# Mutating a nanobody against a Sel1 repeat protein

The target is a Sel1 repeat family protein from Alphaproteobacteria.

Target sequence: MKFFVIAAHIFFLTAQNAFSQSFDKGFTAYMLGNYFQAIIEWRHKASLGSATAMANLGNMYEVGAGVEQDKVLAHQWYNLAASNGDVVARKNKQNLEKNMTELQISNARILAKKCMVSGYLDCD

Starting nanobody, numbered sequentially rather than by an antibody scheme: QVQLQESGGGLVQSGGSLRLSCAASRNISSFFGFGWYRQAPGNQRELVASINNKGDTNYVDSVKGRFTISRDIAENTVYLQMNSLNPEDTAVYYCKGILIASGKKYDYWGKGTQVTVSS

The two are predicted to dock like this:
């Protein structure tokens, strides 16, 4: 009885440690103020299909961190993130549209399509 | 208005443990992420640990294996579990939350909580 309970606790702790060891090098760079490095890391992850990295790139262009502020590119990246299941990015995209012209939104959608069709290689 | 409130600091013997809490006045799942920083007298404030909005964590080398950052969305709280404390960990610890909204980045800091580790 006691050995079974101890083994279950050890297994649970091991599973928790493995789960908690996932890393976001881009976020670490961001928290250190290394915004350019954060963008490099997230562009790499986005090229591999990471919706989280796409959403983070959207945030960077929206506020102009490590890049010049650009609503069209922010929208492009939020759109791609939302298409890959990021619910927060979908909301961010919709909120951003409130301050964009119809032409800007149309251009952003064209850029997102181009990026997606290229397998995330022709983006920006 | 967003407020962050740290608690759980205090005096502890070397080798001891403390758990810091950072209670937020807004749903922490809406933040871009959180970090714990510390500042000893005469030093610059330094990052200790961070957690993004997906729960991914990172630590500076000096605390790896001893400190654990975590969050509880239901309690609206970010934690720092500090084990195997030594006198070099003595500092004021600050919680930072980052919110991105309406084209702007907002950095929110708590007031800090003192951690003192005696030999």

All structures here are predicted, and each effect comes from comparing computed interfaces, not from measurement.

## Round 1: S50D

The binder's S50, in CDR2, rests against the target's F27. When the S50D variant is examined for binding, the prediction is a gain over the starting design, and the mutation is kept.

Aspartate retains F27, reaches the target's T28 and M31, and hydrogen-bonds to T28. The binder's K105 also gains contact with the target's Y30. A longer polar side chain probably helps by reaching a partner that serine misses.

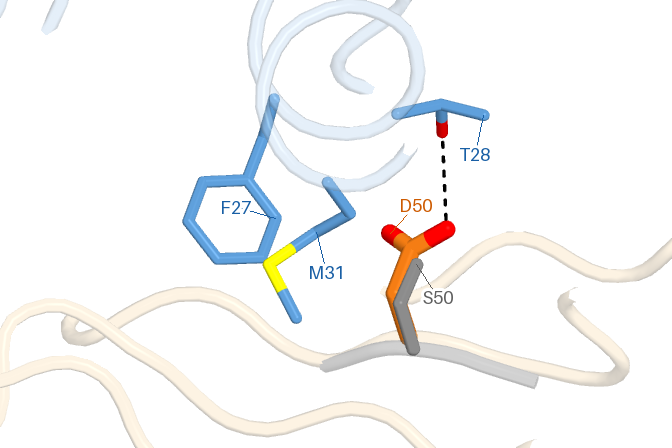
S50D beside the target's F27, T28 and M31, with the old side chain gray, the new one orange and target residues blue. The close-ups each come from a single predicted structure, whose polar contacts are dashed; only those that persist from model to model count as bonds in the text.

## Round 2: N52Y

N52, also in CDR2, hydrogen-bonds to the target's D24 and touches F27. Relative to the best design so far, N52Y greatly weakens the predicted association, so asparagine stays.

Tyrosine contacts the target's D24, F27 and T52, and trades the D24 hydrogen bond for one to N56. Despite this wider reach, the ring may suit the site less well than a compact amide.

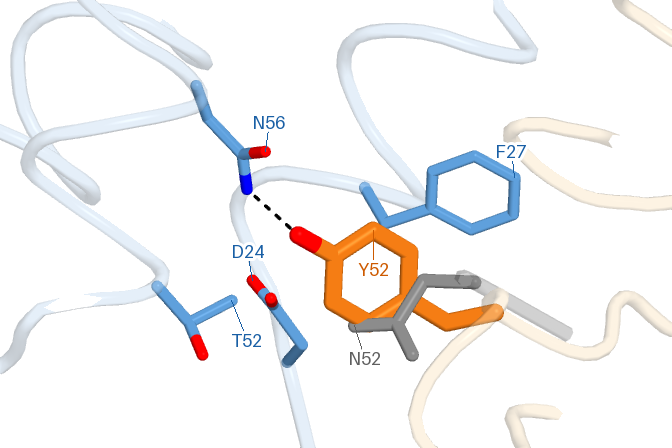
N52Y with the target's D24, F27, T52 and N56.

## Round 3: F32L

In CDR1, F32 lies against the target's F27, Y30, W42, N56 and N59. The F32L variant's predicted affinity is roughly maintained, and the mutation is not adopted.

Leucine keeps only F27, and the binder's K105 loses the target's V63. The aromatic ring apparently contributes less than its many neighbors suggest.

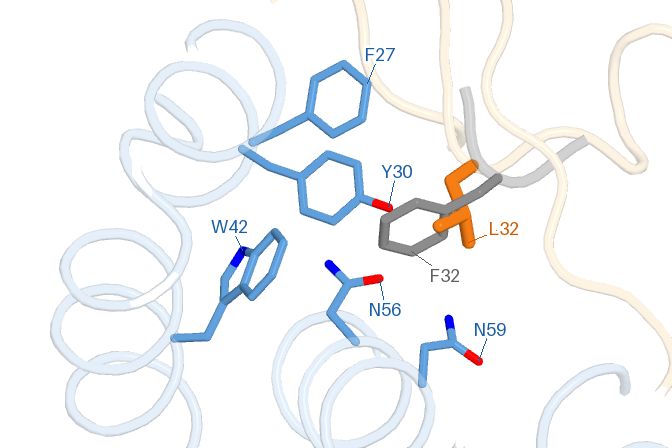
F32L with the target's F27, Y30, W42, N56 and N59.

## Round 4: G33S

G33, the next CDR1 residue, only grazes the target's F27. G33S makes the nanobody a far poorer binder in the prediction, and is discarded.

The variant has no reliable modelled pose, so its contacts cannot be read. One possibility is that a hydroxyl is poorly accommodated beside the target's nonpolar F27 and M31.

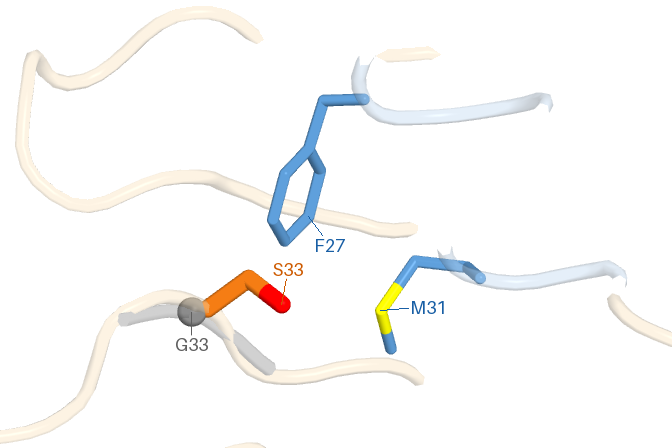
G33S, laid onto the earlier design's pose, with the target's F27 and M31.

## Round 5: D50I

The binder's D50 touches the target's F27, T28 and M31 and hydrogen-bonds to T28. With D50I present, the hold on the target is expected to loosen, so aspartate remains.

Isoleucine touches the same residues but cannot form the hydrogen bond. The binder's framework residues Y37 and L47 also stop packing against the target's M31. Either change could explain why nonpolar bulk alone falls short here.

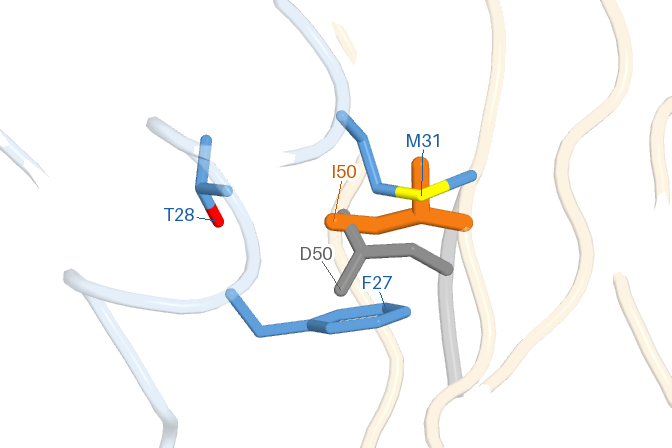
D50I with the target's F27, T28 and M31.

## Round 6: G103S

G103, in CDR3, hydrogen-bonds through its backbone to the target's E62 and Q69. For G103S, the computed result is a gain in binding over the best design so far, and serine is carried forward.

The backbone bond to Q69 persists, while the new side chain lies against E62 and hydrogen-bonds to it. The benefit may come from this added contact, or from restraining a loop that glycine leaves flexible.

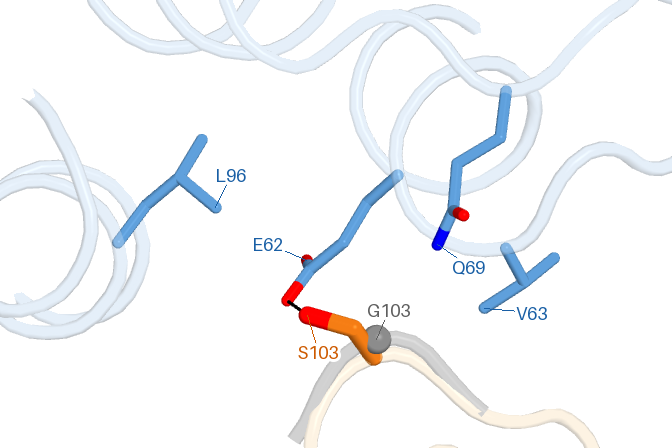
G103S with the target's E62, V63, Q69 and L96.

## Round 7: D50T+N52F+T57S

In CDR2, D50 contacts the target's F27 and T28, hydrogen-bonding to the latter. N52 bonds to the target's D24 and touches F27, while T57 makes a backbone-to-backbone hydrogen bond with the target's S22. Together, D50T+N52F+T57S sharply weakens the predicted association, and none is kept.

No dependable pose emerges. Shortening residue 50 and putting a ring at 52 could each disturb the fit around F27, but their effects cannot be separated from each other or from T57S.

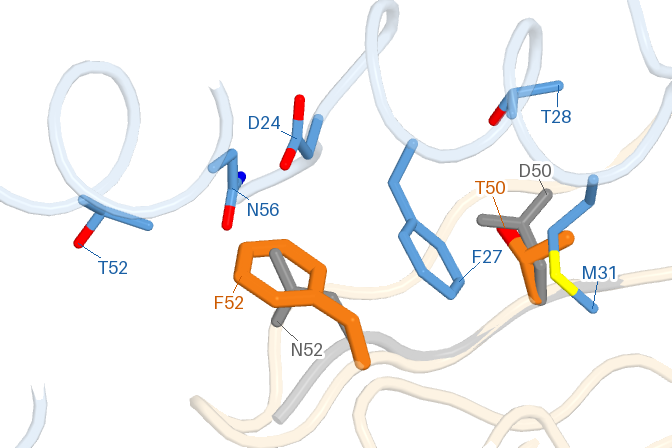
D50T and N52F, laid onto the earlier design's pose, with the target's D24, F27, T28, M31, T52 and N56.

## Round 8: K54R

K54, in CDR2, touches the target's T52 and forms a salt bridge with D86. The K54R variant's predicted affinity is essentially unchanged, and lysine stays.

Arginine preserves both interactions and adds contact with the target's V88. Either positive side chain seems adequate for pairing with D86.

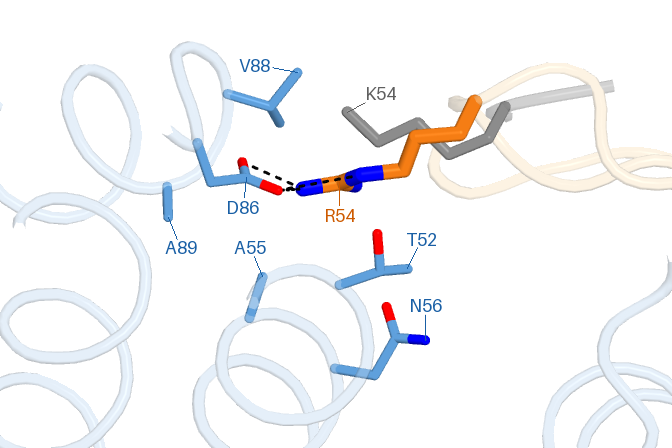
K54R with nearby target residues, including T52, D86 and V88.

## Round 9: G33A+D50W+K105Q

The binder's G33 skims the target's F27, while D50 contacts F27 and T28 and hydrogen-bonds to T28. In CDR3, K105 lies against the target's Y30 and V63 and hydrogen-bonds to Y35. G33A+D50W+K105Q makes the nanobody a better predicted binder than the best design so far, and all three are carried forward.

A33 sets a methyl group against the target's F27 and M31. W50 spans the target's D24, F27, T28 and M31 and still bonds to T28. Q105 keeps the lysine's contacts and adds a hydrogen bond to Y30. Meanwhile, the binder's F32 loses the target's W42 and N56, and Y37 no longer packs against M31.

Fuller coverage of the F27 and M31 patch and the added hydrogen bond plausibly outweigh those losses, though no single mutation can be credited. That alanine is accepted at 33, in this company at least, suggests serine's difficulty there is more than size.

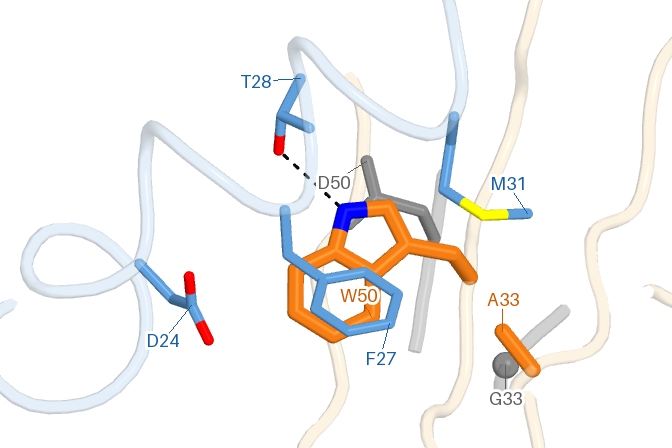
D50W and G33A with the target's D24, F27, T28 and M31.

## Round 10: T57I

The binder's T57 now has no consistent contact with the target. With T57I, the hold is expected to stay about the same, and threonine is retained.

Isoleucine finds no steady partner either, though W50 loses contact with the target's D24. This side chain probably matters little to recognition.

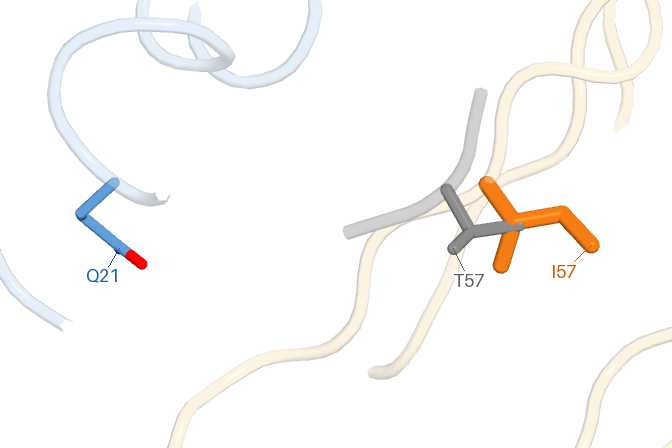
T57I near the target's Q21.

## Round 11: F34S

F34, in CDR1, only brushes the target's M31. For F34S, the prediction is approximate parity in binding with the best design so far, and the mutation is not taken up.

Serine is just as marginal to M31, which likely explains why so large a chemical change has so little effect on the interface.

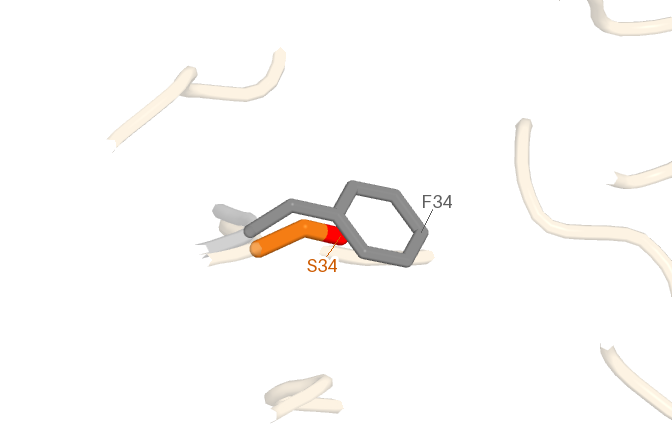
F34S, with no target residue close enough to be drawn.

## Round 12: N52F

In the current design, N52 rests on the target's F27 without its earlier bond to D24. On its own, N52F weakens the predicted association and is set aside.

Phenylalanine touches the target's F27 and M31, but the binder's F32 and A33 both lose F27, and W50 loses the target's D24. The ring seems to win its contacts at its neighbors' expense.

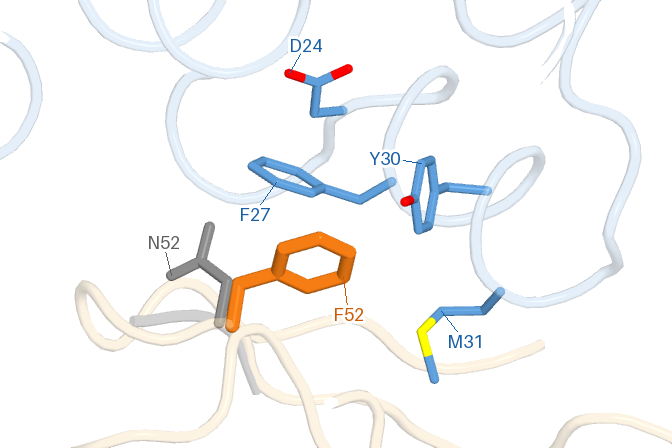
N52F with the target's D24, F27, Y30 and M31.

## Round 13: N52D+I98F+K104A

N52 contacts the target's F27. In CDR3, I98 sits against the target's Y30 and M31, and K104 is at the fringe of V63. The N52D+I98F+K104A variant's predicted affinity falls steeply, and all three are dropped.

Each new residue keeps its predecessor's partners, but W50 loses its contact with the target's D24 and its hydrogen bond to T28. D52 might repel D24, or F98 might crowd Y30 and M31. The cause is not isolated, and K104A could contribute too.

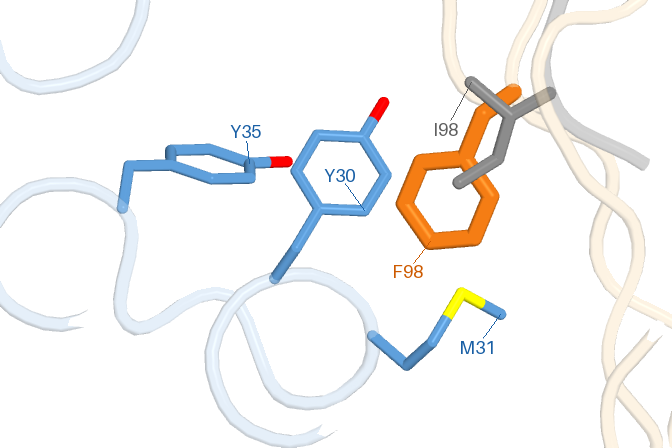
I98F with the target's Y30, M31 and Y35.

## Round 14: F32V

The binder's F32 now contacts the target's F27, Y30 and N59. F32V gives a roughly equivalent binder in the prediction, and phenylalanine stays.

Valine hardly reaches any of the three. As with leucine, the inference is that a smaller nonpolar residue suffices here.

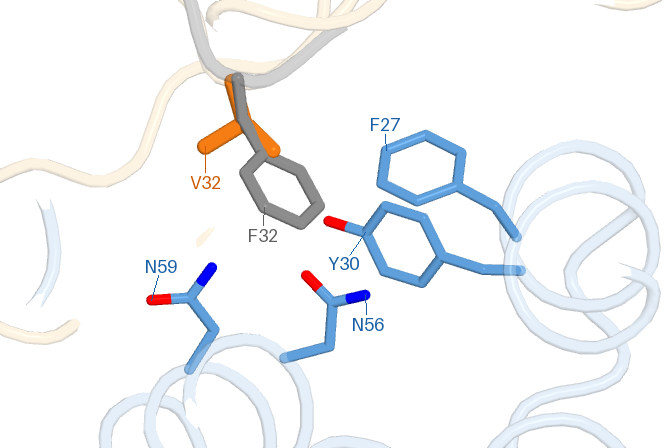
F32V with the target's F27, Y30, N56 and N59.

## Round 15: N52I

The binder's N52 again starts out against the target's F27. With N52I in place, the hold is expected to loosen, so asparagine is kept.

Isoleucine also touches F27, and the contacts do not explain the loss. Taken with tyrosine and phenylalanine, it suggests that this position prefers a compact polar side chain.

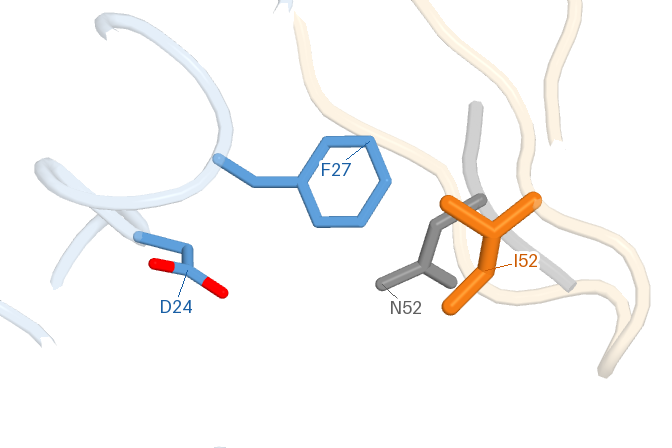
N52I with the target's D24 and F27.

## Round 16: S103L

S103 touches and hydrogen-bonds to the target's E62, while its backbone bonds to Q69. The computed binding of S103L is about level with the best design so far, and serine remains.

Leucine bonds to both residues through its backbone and lies against the target's E62, K71 and N99. The hydroxyl therefore looks dispensable, perhaps because wider packing makes up for it.

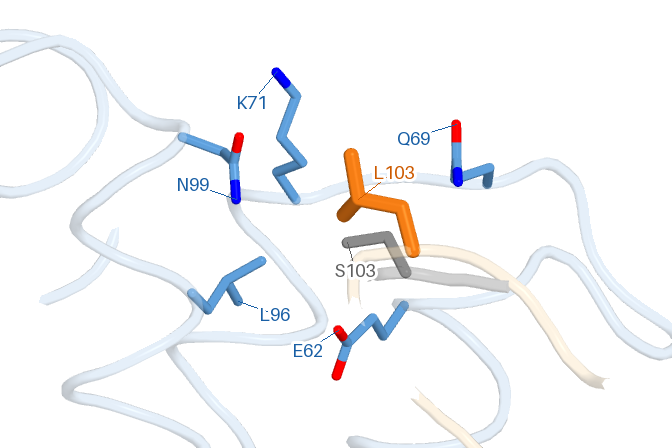
S103L with the target's E62, Q69, K71, L96 and N99.

## Round 17: W50S+S103G+Q105A

W50 covers the target's D24, F27, T28 and M31 and hydrogen-bonds to T28. S103 bonds to the target's E62 and Q69, while Q105 bonds to Y30 and Y35 and touches V63. W50S+S103G+Q105A greatly weakens the predicted association and is not kept.

The variant cannot be placed on the target with confidence. Trimming all three side chains probably removes support from CDR2 and CDR3 at once, although each mutation's share is unknown.

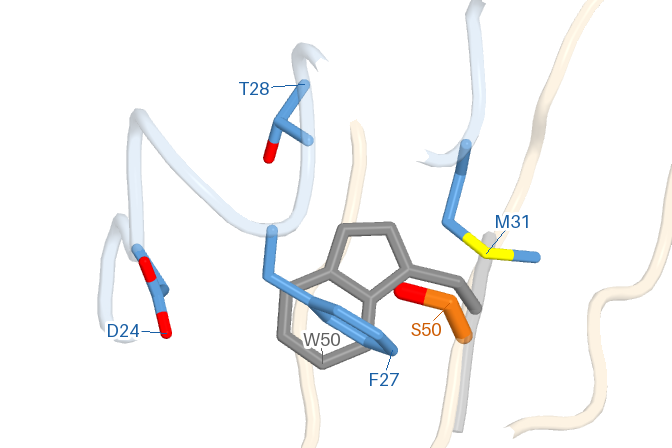
W50S with the target's D24, F27, T28 and M31.

## The best design and what the target favors

The best design overall comes from round 9 and differs from the start by G33A+S50W+G103S+K105Q. It is predicted to bind far better than the starting nanobody, with a confidently modelled interface.

Its sequence: QVQLQESGGGLVQSGGSLRLSCAASRNISSFFAFGWYRQAPGNQRELVAWINNKGDTNYVDSVKGRFTISRDIAENTVYLQMNSLNPEDTAVYYCKGILIASSKQYDYWGKGTQVTVSS

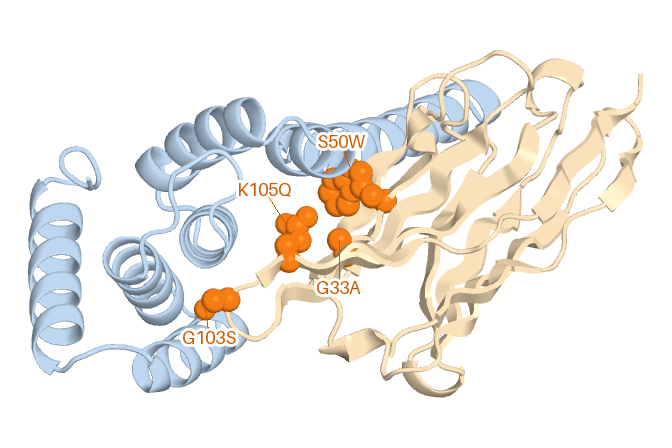
The whole final complex, with the target pale blue, the binder pale orange and the side chains that differ from the start as orange spheres.

The predictions favor close coverage of the target's helical patch at F27, T28, Y30 and M31. At binder position 50, they favor a side chain that both packs and hydrogen-bonds to T28, as aspartate and tryptophan do. Position 33 suits a very small residue without a hydroxyl, and 52 suits asparagine. The binder's I98 and L47 add nonpolar contact around M31, and its Y37 bonds to the M31 backbone, though none of these is tested alone.

Around that patch, the favored design pairs a positive residue at 54 with the target's D86 and sets I100 against the target's N59 and V63. Serine or leucine at 103 meets the target's E62 and Q69, and glutamine at 105 bonds to the target's Y30 and Y35. Binder positions 32, 34 and 57 tolerate the single replacements tried.

The predictions disfavor serine at 33, isoleucine at 50, aromatic residues or isoleucine at 52, and shrinking 50, 103 and 105 together.